User: The target is an Hpt domain-containing protein from Holdemania. Its helical surface mixes oily side chains with charged and polar ones, so how can a minibinder cover the former while still satisfying the latter?

Target sequence: MLSVEQCYAQLQGDYADIIRRMRTDERVEKFLAMLVRDNSFDQLKTALQQEDYETAFRAAHTLKGVLLNLSLTAQAEVISELTEVLRKQQADEKIGPLFEQASAAYAELMAGIRELLEKNE

Starting binder: DEIEELKKLMEEVRELFQKIMDIFLKIIENNPKISDEEAYKYWKKLFRIFDSIMIILEEKIERLKKKQ

Modelled complex:
Amino acid sequence: MLSVEQCYAQLQGDYADIIRRMRTDERVEKFLAMLVRDNSFDQLKTALQQEDYETAFRAAHTLKGVLLNLSLTAQAEVISELTEVLRKQQADEKIGPLFEQASAAYAELMAGIRELLEKNE
Amino acid sequence: DEIEELKKLMEEVRELFQKIMDIFLKIIENNPKISDEEAYKYWKKLFRIFDSIMIILEEKIERLKKKQ
């Protein structure tokens, strides 16, 4: 059975920080469940496909903020580089490679959280 | 200086937002009538407000850095 602490260790998050703020694993799990439902990554992906860089920037910035609020700092760093390129809200050659990096990291994040939440239901 | 004052303000905003999120979670826990979908909707709205404030402050810091 995967604990919240083990989940954070695997994701290179800061368990000490999140538990200090949320106090219980149960509260952390509820916020992680909200992250699984969050559509900011899908909005980012769709916006980039449509070359809507204003929407892409806002989605990336929101996702970064959510990850930081959950003390998923390693994951937030991956999205942060993409977010800063998108701040200009215009096409840039770096967007493609940075999005692929962010996409791979996000998939690992989602798999880890879903494993945690399925085992604790 | 002005950049440092804005960074302190950003930290104050982060601390306030974390307290709001803790209160929000307590409300959800104590109100089982609130569905997961409704909880997510309110959670997202709170993040959008926080995010907008942080973007404003971040942009101001960036402009000041370019003047230096």

Expert: That depends on matching side chains locally in shape and charge. All structures and binding effects discussed here are computed, not measured. Each trial makes one binder mutation in the parent sequence, meaning the best design so far.

User: What does S52R do in helix 2?

Expert: S52R is strongly disfavored by the calculation. Serine hydrogen-bonds to target R58, whereas the arginine variant cannot be placed reliably. A long, positive side chain beside another arginine plausibly brings crowding and repulsion.

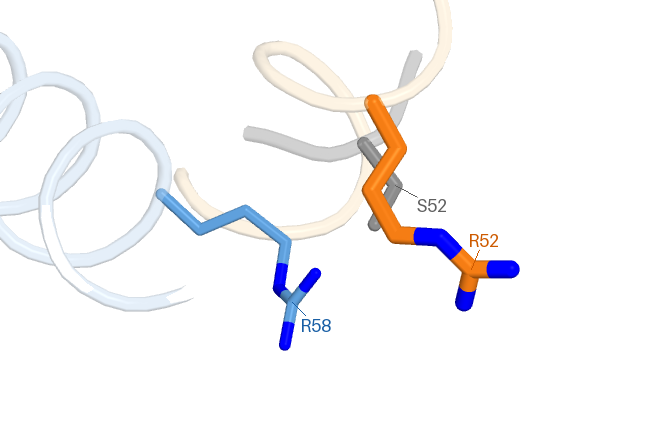
S52R near target R58, with the old side chain gray, the new one orange and target residues blue. Here and below, any dashes link polar atoms that lie close in one sampled model; some don't hold up in repeat predictions, and the text doesn't count them.

User: And D51E, next door?

Expert: Predicted affinity decreases with D51E. Aspartate lies against target H61 and T62 and hydrogen-bonds to both. Glutamate still touches both but loses the bond to T62, suggesting that its extra carbon carries the carboxylate out of position.

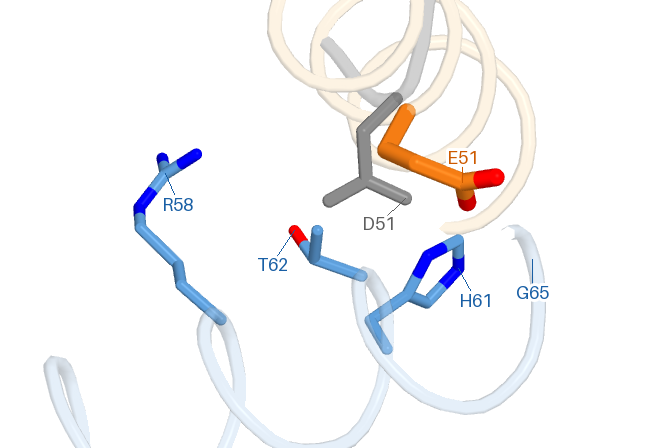
D51E with target R58, H61, T62 and G65.

User: How does E29H fare in helix 1?

Expert: E29H comes out behind in the prediction. Glutamate forms a salt bridge with target R27, which histidine only grazes. Being shorter and mostly neutral, histidine probably cannot replace that attraction.

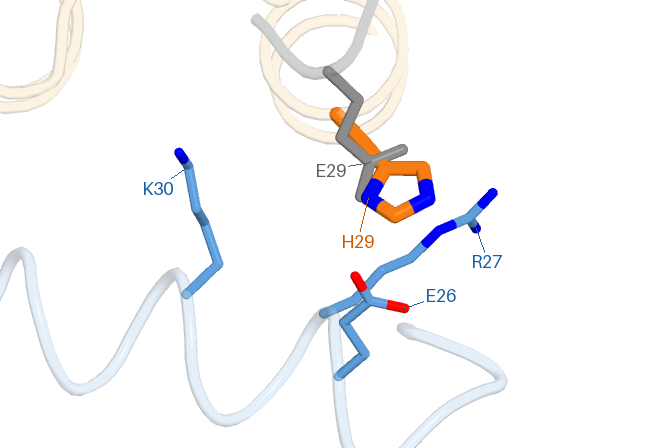
E29H with target E26, R27 and K30.

User: What about Y40L in helix 2?

Expert: Y40L is about level by the score, so the parent sequence stays. Tyrosine rests against target R37 and D38 and hydrogen-bonds to D38; leucine keeps only the R37 contact. Binder K44 also loses its salt bridge to target D38 and hydrogen bond to target S40. These polar links may be worth little overall, since water competes for them.

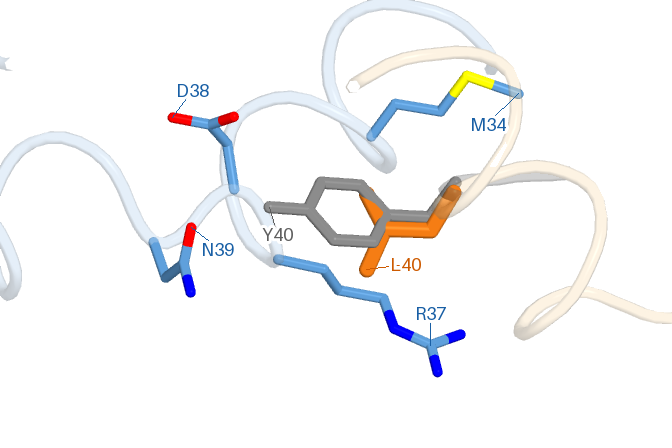
Y40L with target M34, R37, D38 and N39.

User: What happens with Q18D in helix 1?

Expert: Q18D is inferior by the score. Glutamine lies against target R21, while aspartate leaves it and merely brushes target N69. An acid near arginine sounds attractive, but this one may lack the reach.

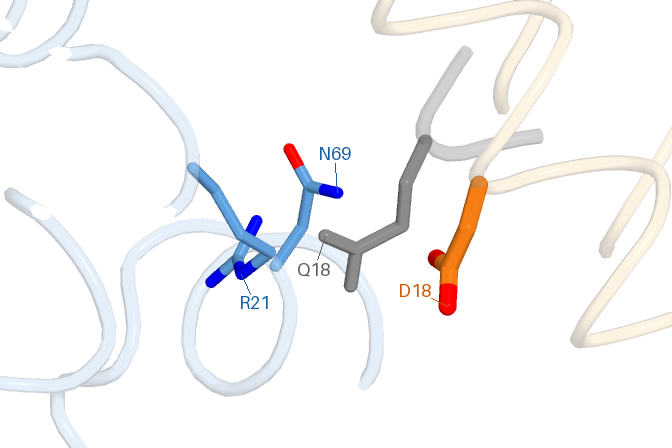
Q18D with target R21 and N69.

User: And W43V in helix 2?

Expert: W43V is predicted to destabilize the complex. Tryptophan spans a hydrophobic patch of target F31, M34 and V66, of which valine reaches only M34. Other contacts shift: binder D22 gains a salt bridge to target R21, for example, while binder K44 loses its links to target D38 and S40. The gains apparently cannot offset the losses.

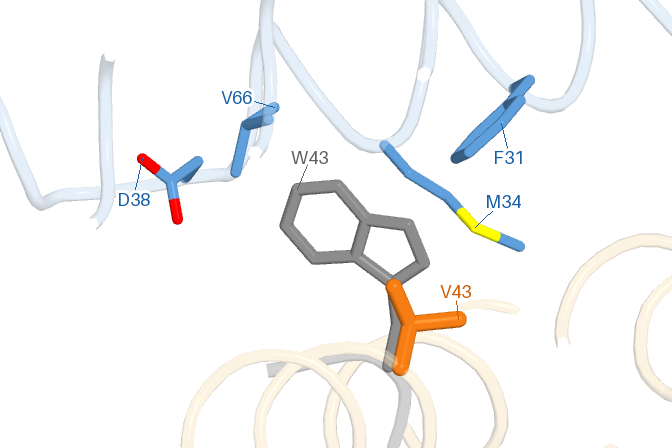
W43V with target F31, M34, D38 and V66.

User: What does F47Y do, one turn along?

Expert: With F47Y, predicted affinity decreases sharply. Phenylalanine sits against target G65, V66 and N69, and tyrosine loses the V66 contact. Glycine lets a ring approach the target helix closely, so there may be no room for an added hydroxyl unless the ring shifts.

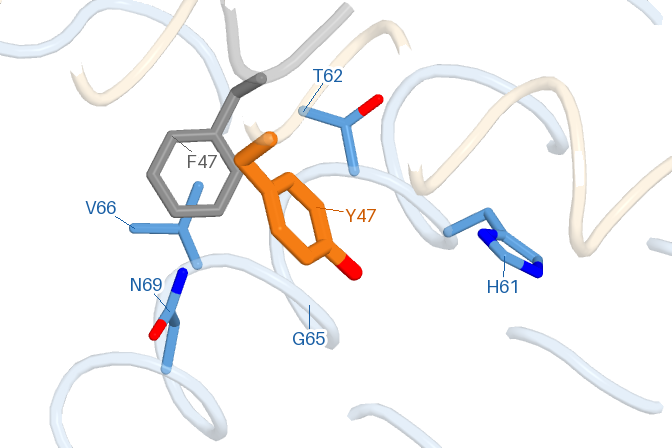
F47Y with target H61, T62, G65, V66 and N69.

User: How about W43I?

Expert: The calculation disfavors W43I. Like valine, isoleucine keeps target M34 but loses F31 and V66, while binder D22 gains its bridge to target R21. Here binder K44 keeps its links, which points to the missing broad ring as the shared problem.

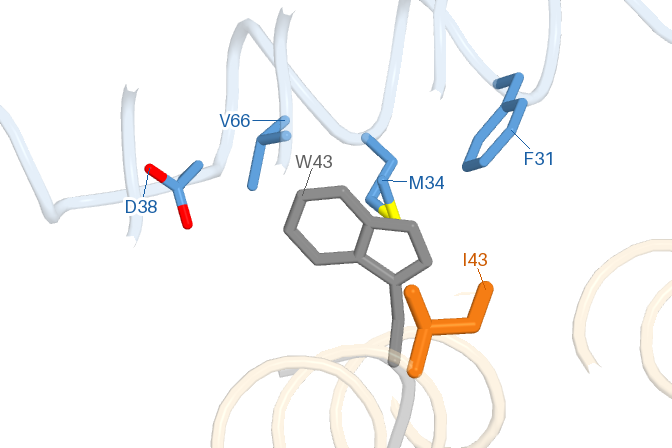
W43I with target F31, M34, D38 and V66.

User: And E29Q?

Expert: E29Q is inferior by the score. Glutamine has nearly the shape of glutamate, yet the salt bridge with target R27 fades to a marginal contact. Together with the histidine result, this suggests that the negative charge matters.

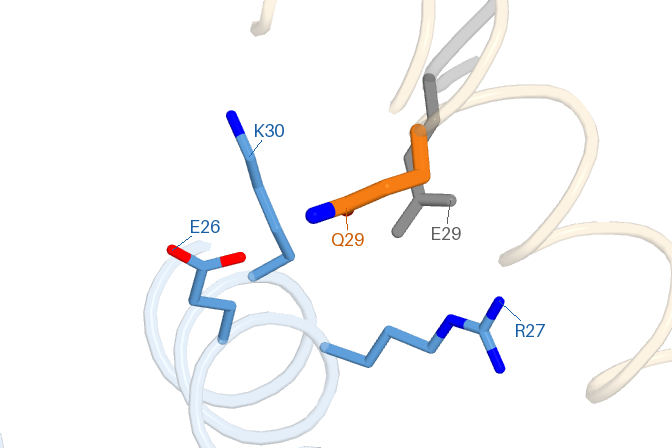
E29Q with target E26, R27 and K30.

User: What does Y40I do?

Expert: Y40I comes out ahead in the prediction and joins the parent sequence. Isoleucine gives up tyrosine's contacts with target D38, keeps R37 and adds M34. Binder D22 and D36 gain salt bridges to target R21 and R37 respectively, although binder K44 loses its hydrogen bond to target S40. Leucine does not pick up target M34, so branching nearer the backbone may suit this edge of the hydrophobic patch.

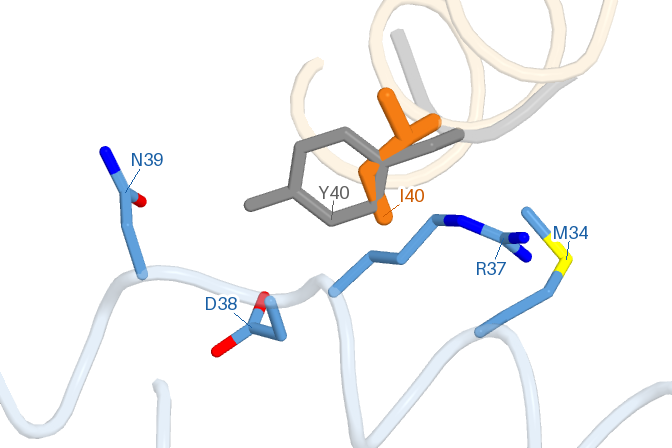
Y40I with target M34, R37, D38 and N39.

User: With I40 in place, what about M21L in helix 1?

Expert: M21L falls far behind in the prediction. Methionine fits against target F31 and N69, which leucine scarcely reaches. Other helix 1 contacts go too, including the bridge from binder D22 to target R21. A longer, flexible chain probably helps seat this helix.

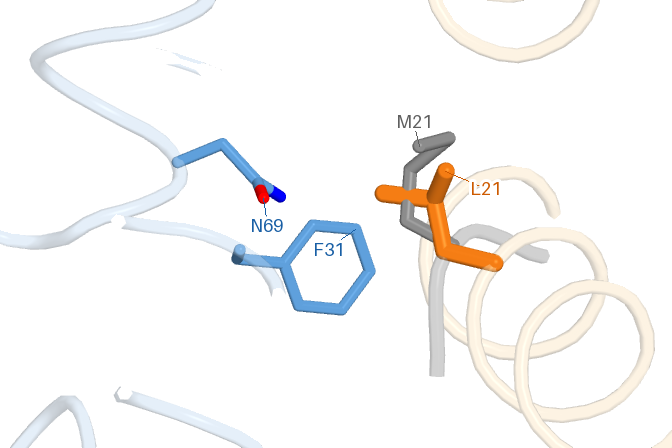
M21L with target F31 and N69.

User: And F17L, in the same helix?

Expert: Predicted affinity decreases for F17L. Both side chains only skim target N69, so the contacts do not explain the result.

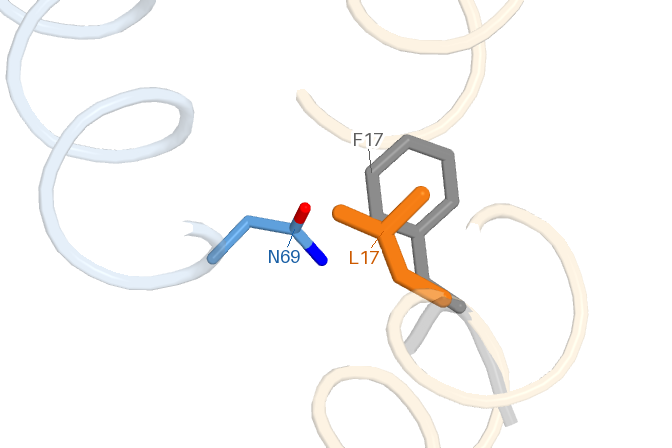
F17L with target N69.

User: How does R48K fare in helix 2?

Expert: R48K leaves predicted affinity essentially unchanged and is not kept. Neither side chain holds a lasting contact with the target. Binder E29 loses contact with target K30, and binder K44 its hydrogen bond to target N39, apparently at little cost.

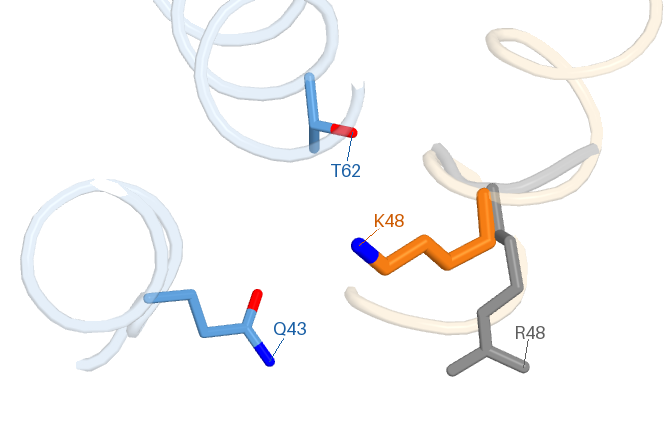
R48K with target Q43 and T62.

User: What about L25T in helix 1?

Expert: L25T is predicted to destabilize the complex greatly. Leucine nestles against target R27, K30 and F31, and threonine loses K30. The bridge from binder D22 to target R21 and the hydrogen bond from binder W43 to target D38 also disappear. Smaller and more polar, threonine likely covers the aromatic ring and the carbon stems of the basic residues poorly.

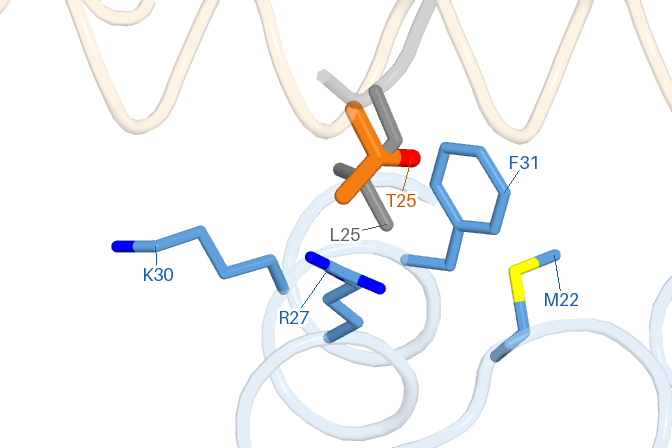
L25T with target M22, R27, K30 and F31.

User: And K44Y in helix 2?

Expert: By the score, K44Y is far inferior. In this parent sequence, lysine touches and hydrogen-bonds to target N39; tyrosine lies against target D38 instead. Binder E37 gains a salt bridge to target R37, but binder D22 and D36 lose theirs. Since the hydrogen bond to target N39 seems dispensable in R48K, ring bulk or lost positive charge is the likelier cause.

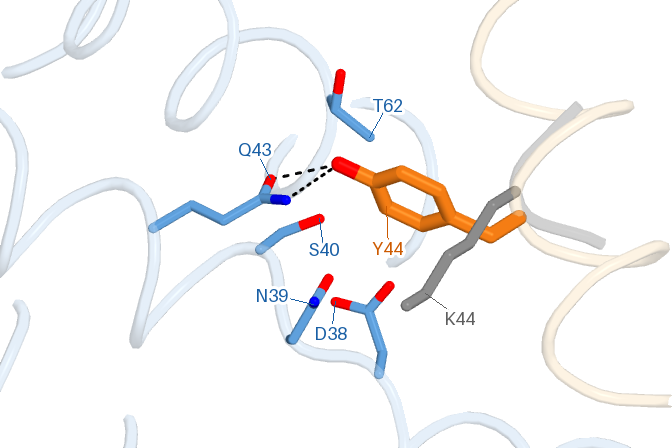
K44Y with target D38, N39, S40, Q43 and T62.

User: What does L25Y do?

Expert: L25Y is disfavored by the calculation. Tyrosine keeps target F31, trades R27 and K30 for M22, and hydrogen-bonds to N69. Meanwhile, binder M21 loses target F31 and binder F24 loses target M34. The larger ring seems to make its contacts at its neighbors' expense.

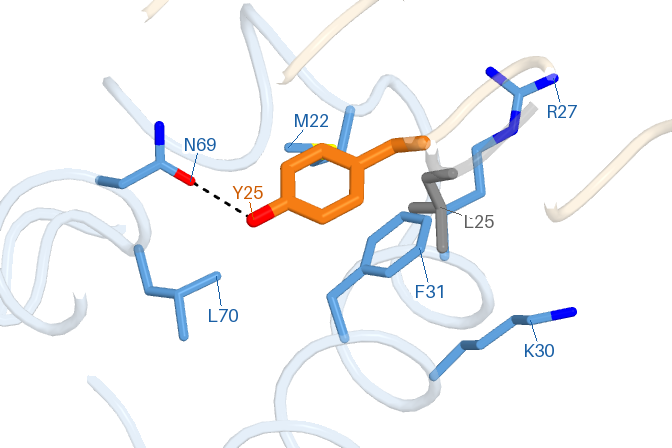
L25Y with target M22, R27, K30, F31, N69 and L70.

User: How about Q18P?

Expert: Predicted affinity decreases steeply with Q18P. Glutamine rests on target R21, but the proline variant has no dependable modelled arrangement. Proline lacks the backbone amide hydrogen that a helix uses, so it may distort helix 1.

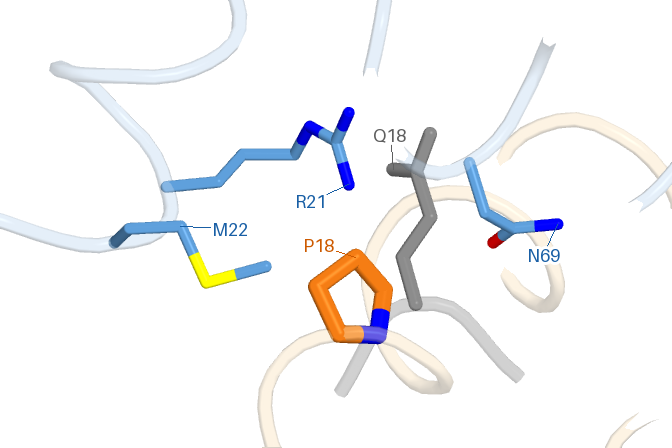
Q18P with target R21, M22 and N69.

User: And E58Q in helix 2?

Expert: E58Q comes out far behind in the prediction. Glutamate touches target H61 and R87, with a hydrogen bond to the first and a salt bridge to the second. The glutamine variant's placement is uncertain, but the similar shapes suggest that charge anchors this end of the helix.

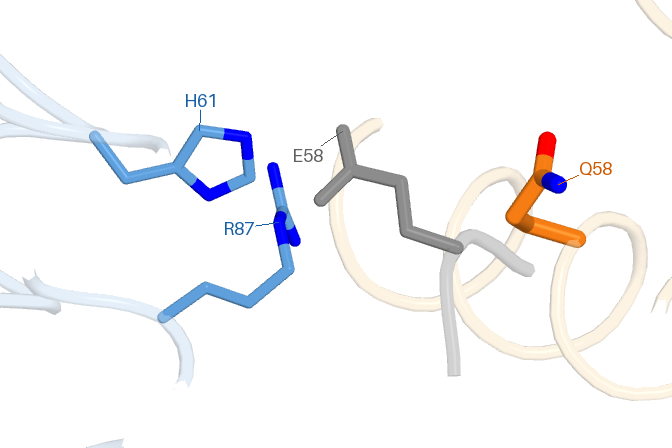
E58Q with target H61 and R87.

User: What about D51S?

Expert: D51S is strongly favored by the calculation and enters the parent sequence. Serine keeps the hydrogen bonds to target H61 and T62 while pressing only against T62; binder K44 loses its hydrogen bond to target N39. A small hydroxyl may satisfy both partners with less crowding and without the cost of stripping water from a charge. That would also fit the setback with the longer glutamate.

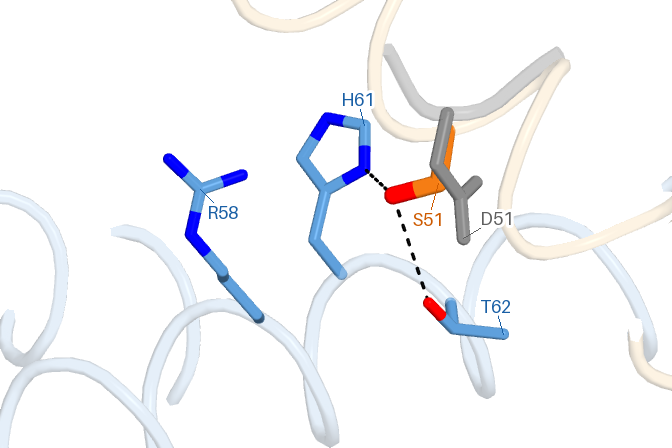
D51S with target R58, H61 and T62.

User: Which design is best overall?

Expert: The one carrying Y40I and D51S, which is far superior to the start by the score and has a confidently predicted interface.

Final binder: DEIEELKKLMEEVRELFQKIMDIFLKIIENNPKISDEEAIKYWKKLFRIFSSIMIILEEKIERLKKKQ

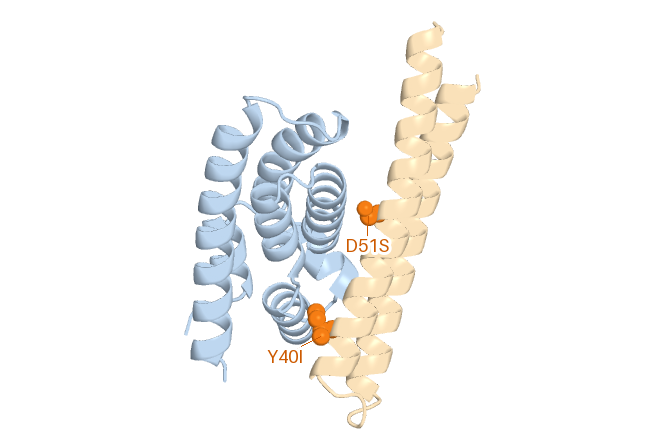
The whole final complex, with the target pale blue, the binder pale orange and the side chains from Y40I and D51S as orange spheres.

User: What does this target want from a binder?

Expert: The predictions favor a closely fitted hydrophobic center. Binder W43 supplies a broad ring over target F31, M34 and V66, and binder F47 a plain phenyl ring against target G65, V66 and N69. On the binder's other helix, flexible M21 and medium-sized L25 cover target F31, while beta-branched binder I40, back on helix 2, reaches target M34.

Around that center, they favor acids at binder positions 29 and 58, facing target R27 and R87, and a small neutral hydroxyl at binder position 51 for target H61 and T62. Binder F17, Q18, K44 and S52 are each preferred to the replacements tried.

The predictions argue against neutralizing those acids, shrinking or enlarging the central side chains, placing arginine opposite target R58, or putting proline within helix 1. New contacts alone are no guide, because a mutation can gain some and still fall behind when it disturbs the central packing.